How does a small helical protein grip a surface where leucine, methionine and valine side chains lie among acids and bases? It has to cover the greasy patches while giving the nearby charges either a partner or access to water. That is the problem posed by our target, a protein from Metallosphaera containing the C-terminal domain of the urease accessory protein UreE.

Here is the target: MIPMDTNEKKEVIELEVDRKQIEQGRVKVEGTVINIRGLKDGDVFDAMNKRWRLVQRKERVLHLKLDDVLKAFNLGYAIGNLHMRAMISGNDLYIPLEDPNLEEELRDFNPDIQEIKFVPNVEIPIRVKMVDFTDH

And here is our starting minibinder, 71 residues long: SSPMRRLEIRLARSHLRESLEDFRELRAFVREDRQANGNGGGLTPEQRAEVRKARLEYRHDLRRYRRILAQ

Predicted structure:
Amino acid sequence: MIPMDTNEKKEVIELEVDRKQIEQGRVKVEGTVINIRGLKDGDVFDAMNKRWRLVQRKERVLHLKLDDVLKAFNLGYAIGNLHMRAMISGNDLYIPLEDPNLEEELRDFNPDIQEIKFVPNVEIPIRVKMVDFTDH
Amino acid sequence: SSPMRRLEIRLARSHLRESLEDFRELRAFVREDRQANGNGGGLTPEQRAEVRKARLEYRHDLRRYRRILAQ
Repeated sequence: MIPMDTNEKKEVIELEVDRKQIEQGRVKVEGTVINIRGLKDGDVFDAMNKRWRLVQRKERVLHLKLDDVLKAFNLGYAIGNLHMRAMISGNDLYIPLEDPNLEEELRDFNPDIQEIKFVPNVEIPIRVKMVDFTDH
Repeated sequence: SSPMRRLEIRLARSHLRESLEDFRELRAFVREDRQANGNGGGLTPEQRAEVRKARLEYRHDLRRYRRILAQ
């Protein structure tokens, strides 16, 4: 007799993804592109007749403390000019280590390297030009 | 050229490469999805909007990269 009162905690397969795939809202699994738009680390979803848990991979970041107002302003200005994503949690600032020279260029701010699940929460302004609407 | 300027150029080039790859991948994804769920009648409005958005991001990164190089 097959138990009918299981709690529906069927096999859940971990699907490791990069932050980029979460931001794009799609991931290729076994040749098939799966829509994961709006999903985040830890979310459970169904695809390809299976049940998955989305697991965001850790990535290397620089961690910097925002313990001074001028320091915080200068870092924000630099990050904005470099068009980098940023995550702020209290007085902690995290930016992805996109280039090996970034640590050296920011050494005056005493950065340290960490591996975290990076979830940017500071939007970088995107300029939308009228040219794009007039190219028709 | 200063170390900071070299970093700015490298990051801009990396961002441009990424947005171009994203645009190309999205076009491939849409083509594959159309093949699976329709038979080449053209893009849906939603697919067209997504491709346009990816193209705009690529164009934005290209203009930014060119501007930085011109400084």

Two binder helices face the site. Each step mutates the best design so far, which I call the parent. All structures here are computed, and each outcome reflects a prediction about the interface rather than a measured affinity.

## Step 1: Positions 7, 11 and 64

We change leucines 7 and 11 to methionine and arginine 64 to leucine, and the set is predicted to be neutral. Both methionines keep the leucines' contacts around target Leu82, Met84 and Leu102 and reach a little further. Leu64 still touches target His83 but cannot hydrogen-bond to it. Gains may offset that loss, and the parent stays.

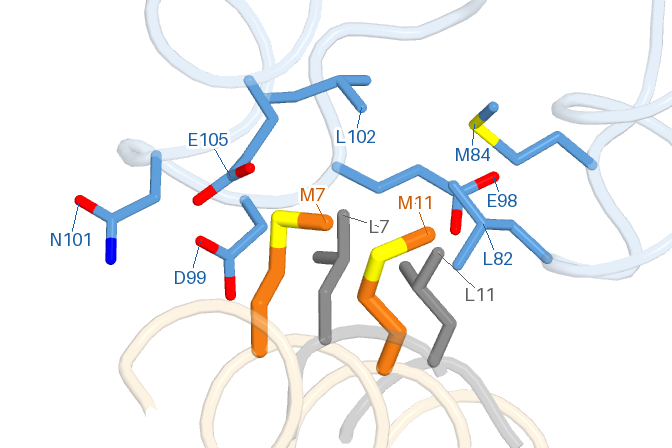
Leucines 7 and 11 to methionine near target Leu82, Met84 and Leu102, with old side chains gray, new ones orange and target residues blue. These views use one predicted model apiece and draw its polar contacts as dashes; some don't hold up in repeat predictions, and the text doesn't count them.

## Step 2: Positions 3 and 7

Proline 3 to histidine with leucine 7 to tyrosine is expected to reduce affinity sharply. Pro3 only grazes the target, whereas Leu7 nestles against its Asp99, Leu102 and Glu105. The variant cannot be placed reliably; perhaps tyrosine is too bulky there, though histidine could contribute.

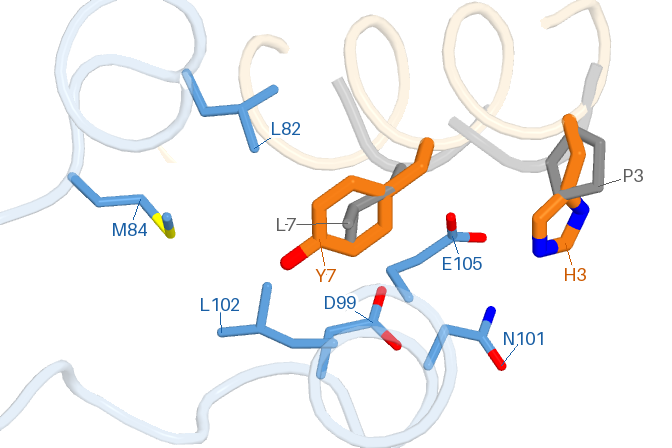
Leucine 7 to tyrosine and proline 3 to histidine, near target Asp99, Leu102 and Glu105.

## Step 3: Position 29

With phenylalanine 29 to isoleucine, the binder is predicted to bind more tightly. Either side chain rests on target Val33, but binder Glu25 now forms a salt bridge with target Arg26. The smaller, branched residue may let this part of the first helix settle better. We carry Ile29 forward.

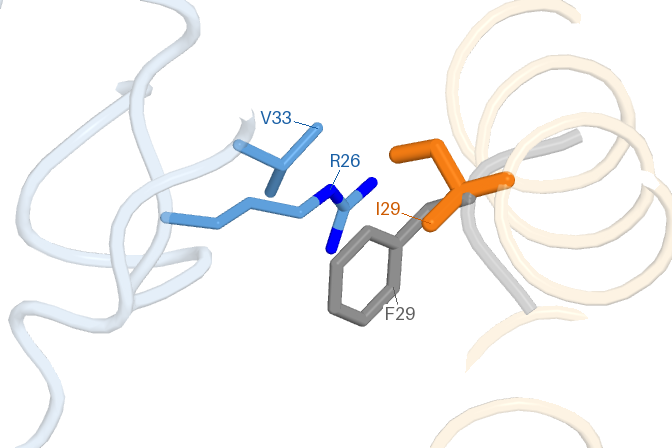
Phenylalanine 29 to isoleucine, beside target Arg26 and Val33.

## Step 4: Position 50

Glutamate 50 to tryptophan leaves predicted affinity about the same. The second helix trades a salt bridge to target Arg37 for packing against target Arg26, Val33 and Asn35. The binder shifts, its Glu46 gaining a hydrogen bond while its Glu25 loses the salt bridge. We keep glutamate.

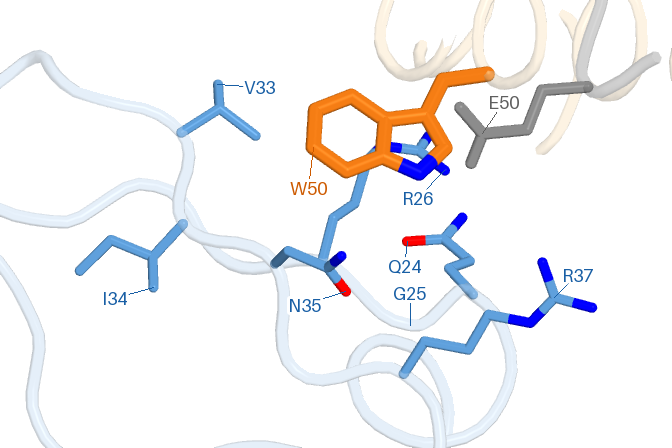
Glutamate 50 to tryptophan, among target Arg26, Val33, Asn35 and Arg37.

## Step 5: Positions 4 and 8

Methionine 4 to tyrosine plus glutamate 8 to leucine is predicted to be strongly deleterious. In the parent, Met4 brushes target Leu82 and Glu105, and Glu8 leans on that same leucine. The variant has no dependable binding geometry, so contacts cannot tell us which mutation is responsible.

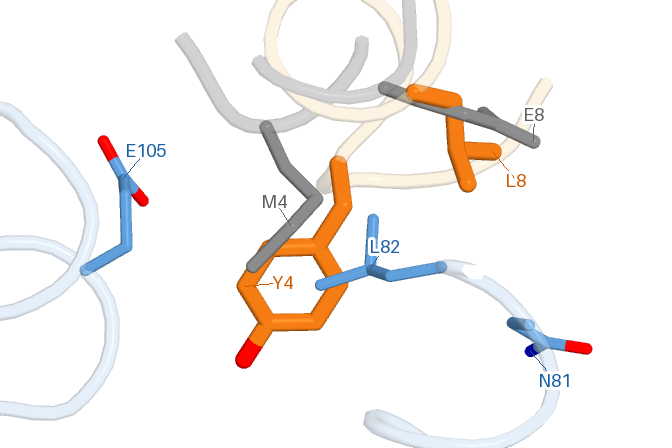
Methionine 4 to tyrosine and glutamate 8 to leucine, overlaid on the parent's pose near target Asn81, Leu82 and Glu105.

## Step 6: Positions 11 and 56

Next come leucine 11 to arginine and leucine 56 to alanine, and predicted affinity is far lower. Leu11 covers target Leu82, Met84 and Glu98, while Leu56 meets target Met130 and Val131. No convincing complex remains. Burying a charge and trimming a nonpolar contact could both be costly.

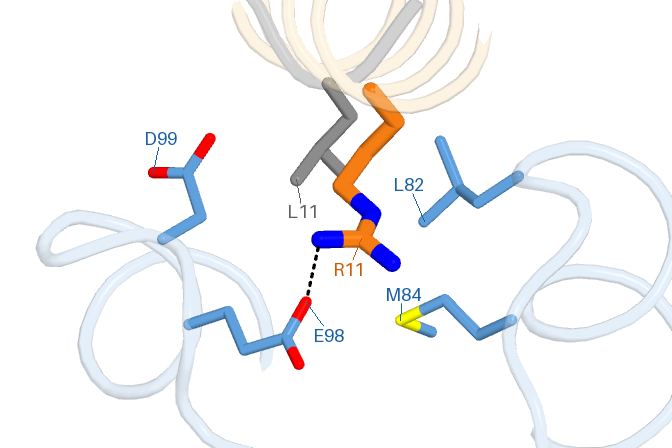
Leucine 11 to arginine, near target Leu82, Met84 and Glu98.

## Step 7: Positions 4, 8 and 33

Together, methionine 4 to phenylalanine, glutamate 8 to glutamine and aspartate 33 to glutamine are predicted to boost binding. Where methionine made glancing contact, Phe4 lies against target Ala78, Asn81 and Leu82. Gln8 stays on target Leu82 and adds a hydrogen bond to the neighbouring Asn81 backbone. Binder position 33 has no lasting contact either way, so the other two are the likelier contributors, though neither is isolated. All three join the parent.

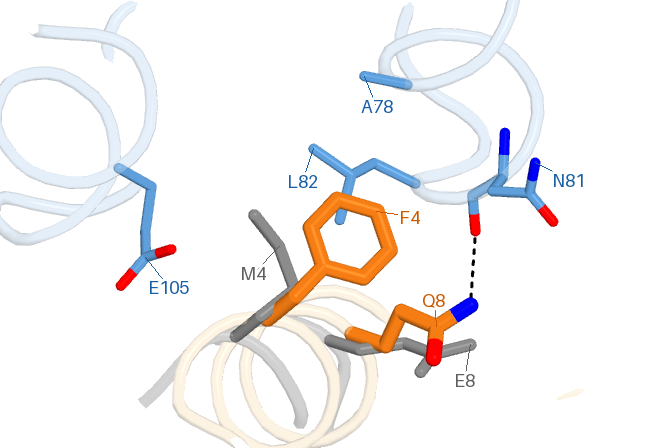
Methionine 4 to phenylalanine and glutamate 8 to glutamine, by target Ala78, Asn81 and Leu82.

## Step 8: Positions 22 and 29

With aspartate 22 to serine and isoleucine 29 to arginine, the design is predicted to bind much more weakly. We remove an acid that pairs with target Lys20 and hydrogen-bonds to target Gln24, and put a charge by target Val33. Either could explain why the binder finds no clear placement.

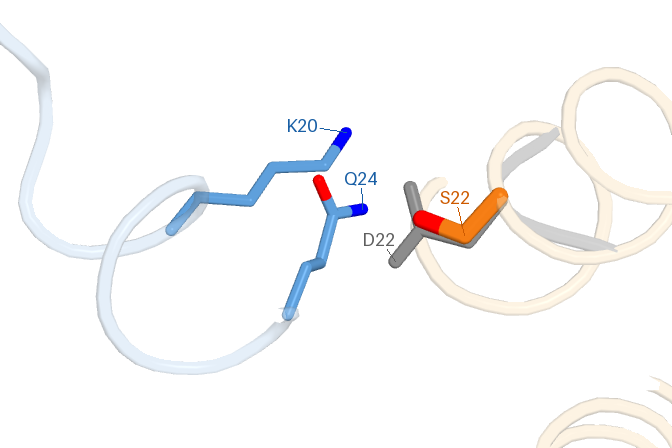
Aspartate 22 to serine, overlaid on the parent's pose beside target Lys20 and Gln24.

## Step 9: Positions 18 and 52

Glutamate 18 to aspartate with arginine 52 to histidine is predicted to be neutral. The shorter acid scarcely reaches target Lys20, and binder Asp22 switches its salt bridge from that lysine to target Arg26, possibly compensating. Position 52 stays out of contact. Neither mutation is kept.

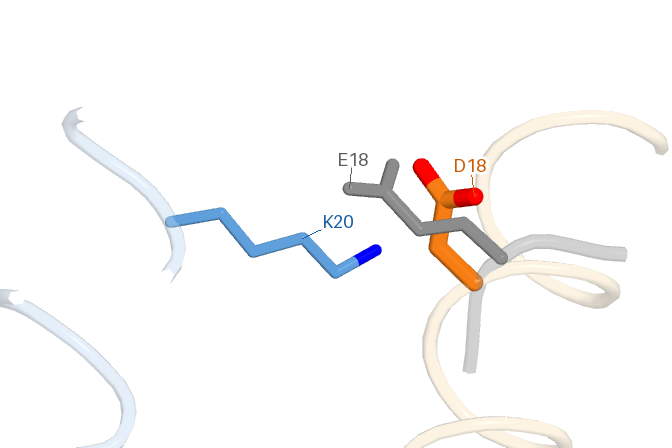
Glutamate 18 to aspartate, next to target Lys20.

## Step 10: Positions 25, 26 and 56

Glutamate 25 to arginine, leucine 26 to tyrosine and leucine 56 to isoleucine are predicted to diminish binding greatly. Tyrosine only skims target Arg26, where leucine sat snugly, and binder Ile29 loses target Val33. Neither other new residue engages the target. Disrupted packing is plausible, as is repulsion between binder Arg25 and this basic region.

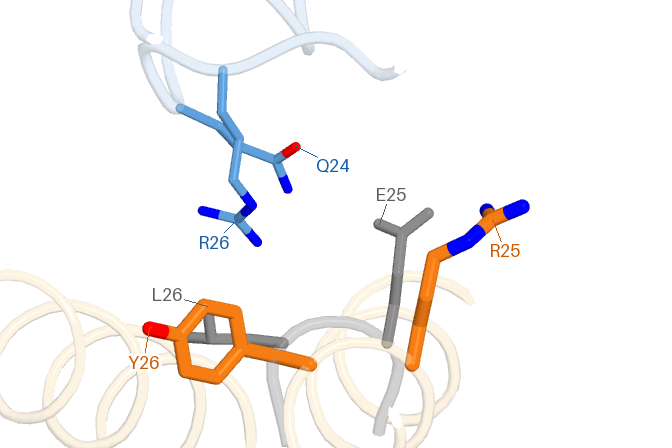
Leucine 26 to tyrosine and glutamate 25 to arginine, near target Gln24 and Arg26.

## Step 11: Positions 15, 25 and 50

For histidine 15 to lysine, glutamate 25 to glycine and glutamate 50 to proline, predicted affinity is much lower. In the parent, His15 hydrogen-bonds to target Glu98, and Glu50 pairs with target Arg26 and Arg37. The variant's placement is uncertain. Glycine and proline both tend to destabilize helices, so the fold may suffer too.

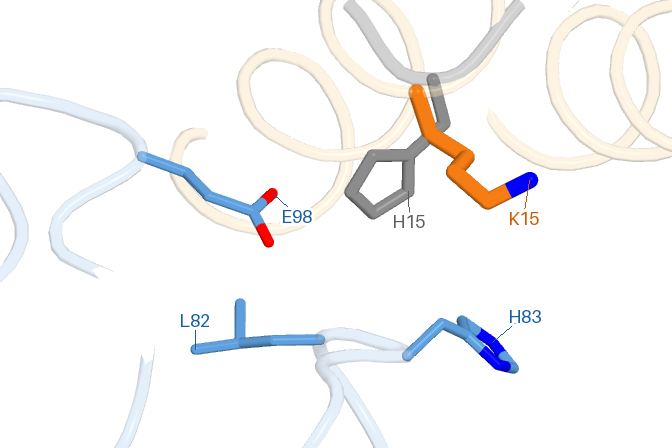
Histidine 15 to lysine, overlaid on the parent's pose near target His83 and Glu98.

## Step 12: Position 10

Arginine 10 to serine, alone, is predicted to be strongly deleterious. Arginine forms a salt bridge with target Asp99, which a short, neutral serine cannot replace, and no reliable complex emerges. That suggests this charge pair anchors the first helix.

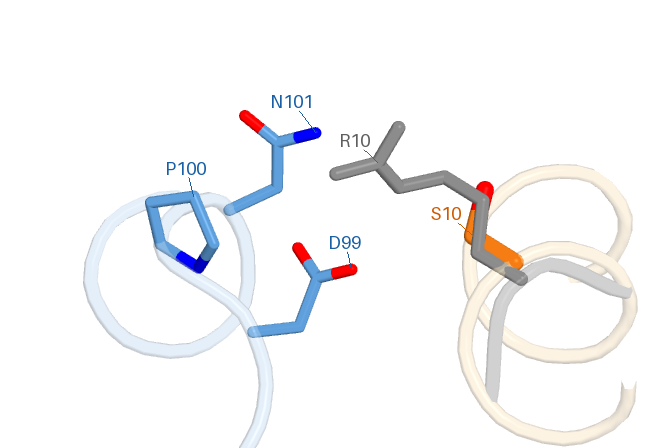
Arginine 10 to serine, overlaid on the parent's pose by target Asp99.

## Step 13: Positions 50 and 60

Glutamate 50 to aspartate with histidine 60 to isoleucine is expected to enhance affinity. The shorter acid keeps target Arg37 and releases target Arg26, while position 60 has no persistent contact before or after. Binder Glu46 and Arg59 gain packing against target Arg37 and Phe133, respectively, so the second helix may sit better. Both mutations go forward.

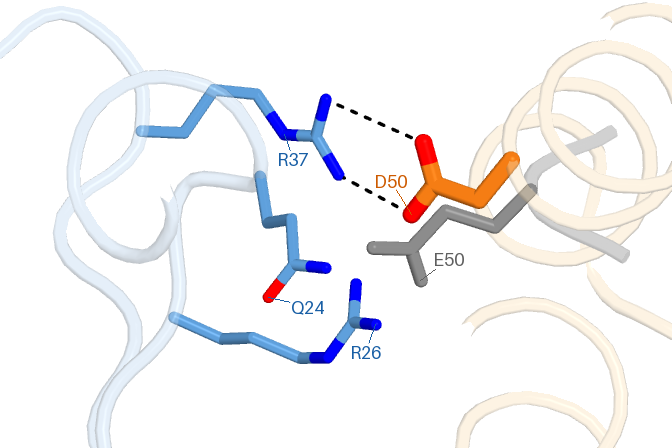
Glutamate 50 to aspartate, with target Arg26 and Arg37.

## Step 14: Position 7

Change leucine 7 to asparagine, and the design is predicted to bind more weakly. Leucine touches target Leu82, Asp99, Leu102 and Glu105; asparagine retains only Glu105. A small polar amide seems a poor cover for the target's leucines, and Leu7 stays.

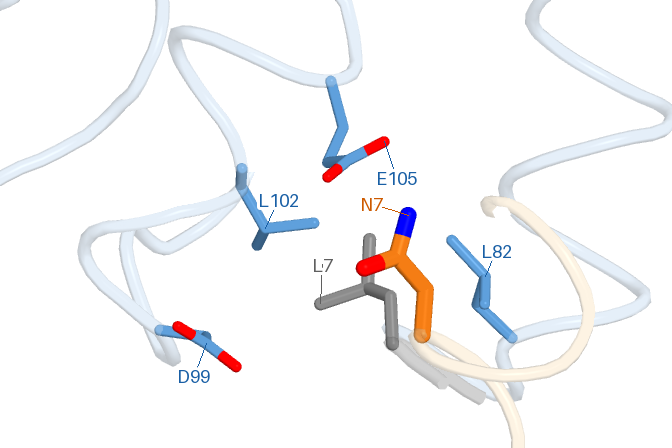
Leucine 7 to asparagine, among target Leu82, Asp99, Leu102 and Glu105.

## Step 15: Positions 46, 52 and 63

Glutamate 46 to glutamine, arginine 52 to glutamate and arginine 63 to threonine leave predicted affinity essentially unchanged. Gln46 still lies against target Arg37 without the salt bridge, suggesting that this charge is dispensable. Position 52 remains uninvolved, and position 63 loses only a faint touch on target Phe133. The parent stands.

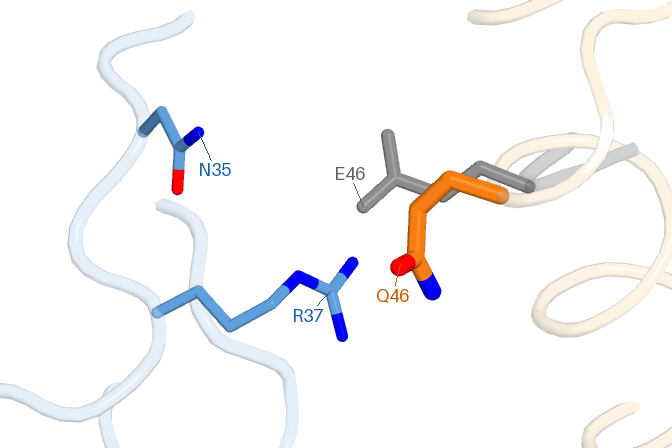
Glutamate 46 to glutamine, beside target Asn35 and Arg37.

## Step 16: Positions 4, 26 and 53

Phenylalanine 4 to histidine, leucine 26 to arginine and lysine 53 to glutamine are expected to reduce affinity severely. His4 loses target Ala78 and Asn81, and the new arginine sits close to the target's own Arg26 and Arg37. Position 53 remains marginal. Lost packing and charge repulsion probably outweigh the polar contacts gained.

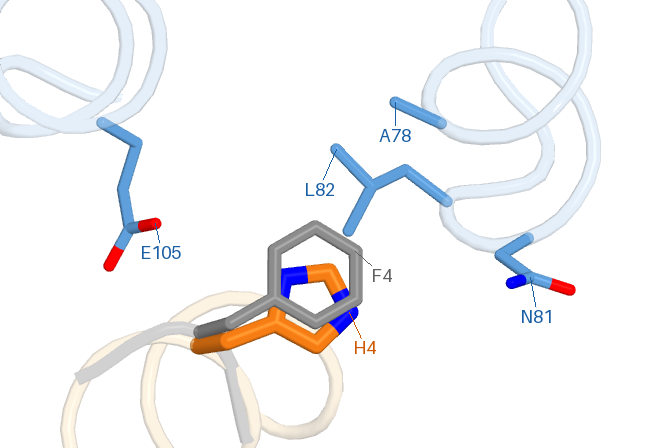
Phenylalanine 4 to histidine, near target Ala78, Asn81, Leu82 and Glu105.

## Step 17: Position 59

Arginine 59 to leucine is predicted to be neutral. Both residues lie against target Phe133, so that contact may need only a stretch of hydrocarbon. Binder Leu56 loses target Met130, and we retain arginine.

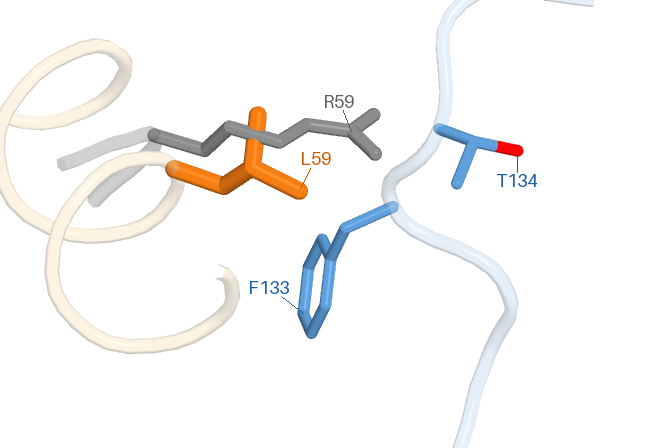
Arginine 59 to leucine, by target Phe133.

## Step 18: Positions 4 and 50

With phenylalanine 4 to glutamate and aspartate 50 to asparagine, predicted affinity is far lower. Glu4 gives up the ring's packing and merely grazes target Glu105, another acid. Neutral Asn50 loses the salt bridge to target Arg37, and binder Leu7 slips off target Leu102. Both helices lose contacts, so we cannot blame one mutation.

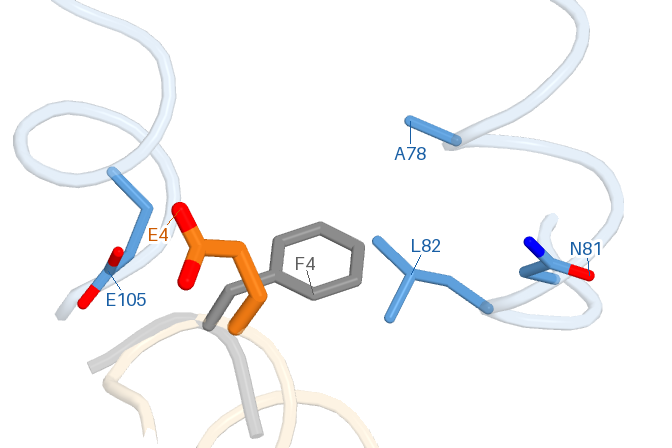
Phenylalanine 4 to glutamate, near target Ala78, Asn81, Leu82 and Glu105.

## What this target asks for

The best design is the one from step 13, carrying Phe4, Gln8, Ile29, Gln33, Asp50 and Ile60. Its interface is modelled with confidence, and it is predicted to bind far more tightly than the start.

Here is its sequence: SSPFRRLQIRLARSHLRESLEDFRELRAIVREQRQANGNGGGLTPEQRADVRKARLEYRIDLRRYRRILAQ

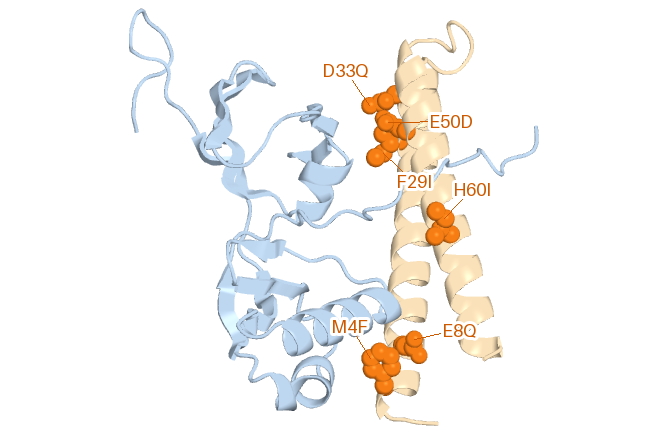
The final complex, with the target pale blue, the binder pale orange and mutated side chains as orange spheres.

Along the binder's first helix, the predictions favor nonpolar cover for the surface around target Leu82: phenylalanine at 4 and leucines at 7 and 11, where methionines also appear tolerable. Polar partners flank this patch, with binder Gln8 reaching the target's Asn81 backbone, Arg10 its Asp99, and His15 its Glu98. Further along, they favor acids at 18 and 22 near target Lys20, leucine at 26, and isoleucine at 29 against target Val33.

On the second helix, they favor aspartate at 50 facing target Arg37, although tryptophan does about as well as glutamate there by packing differently. Binder positions 46, 52, 59 and 63 look more forgiving.

The clearest things to avoid, because single mutations show them, are losing the binder's Arg10 and putting a small polar residue at 7. Combined mutations also caution against charges at 4, 11 or 29, arginines facing the target's basic patch, tyrosines at 4, 7 or 26, and glycine or proline within the helices.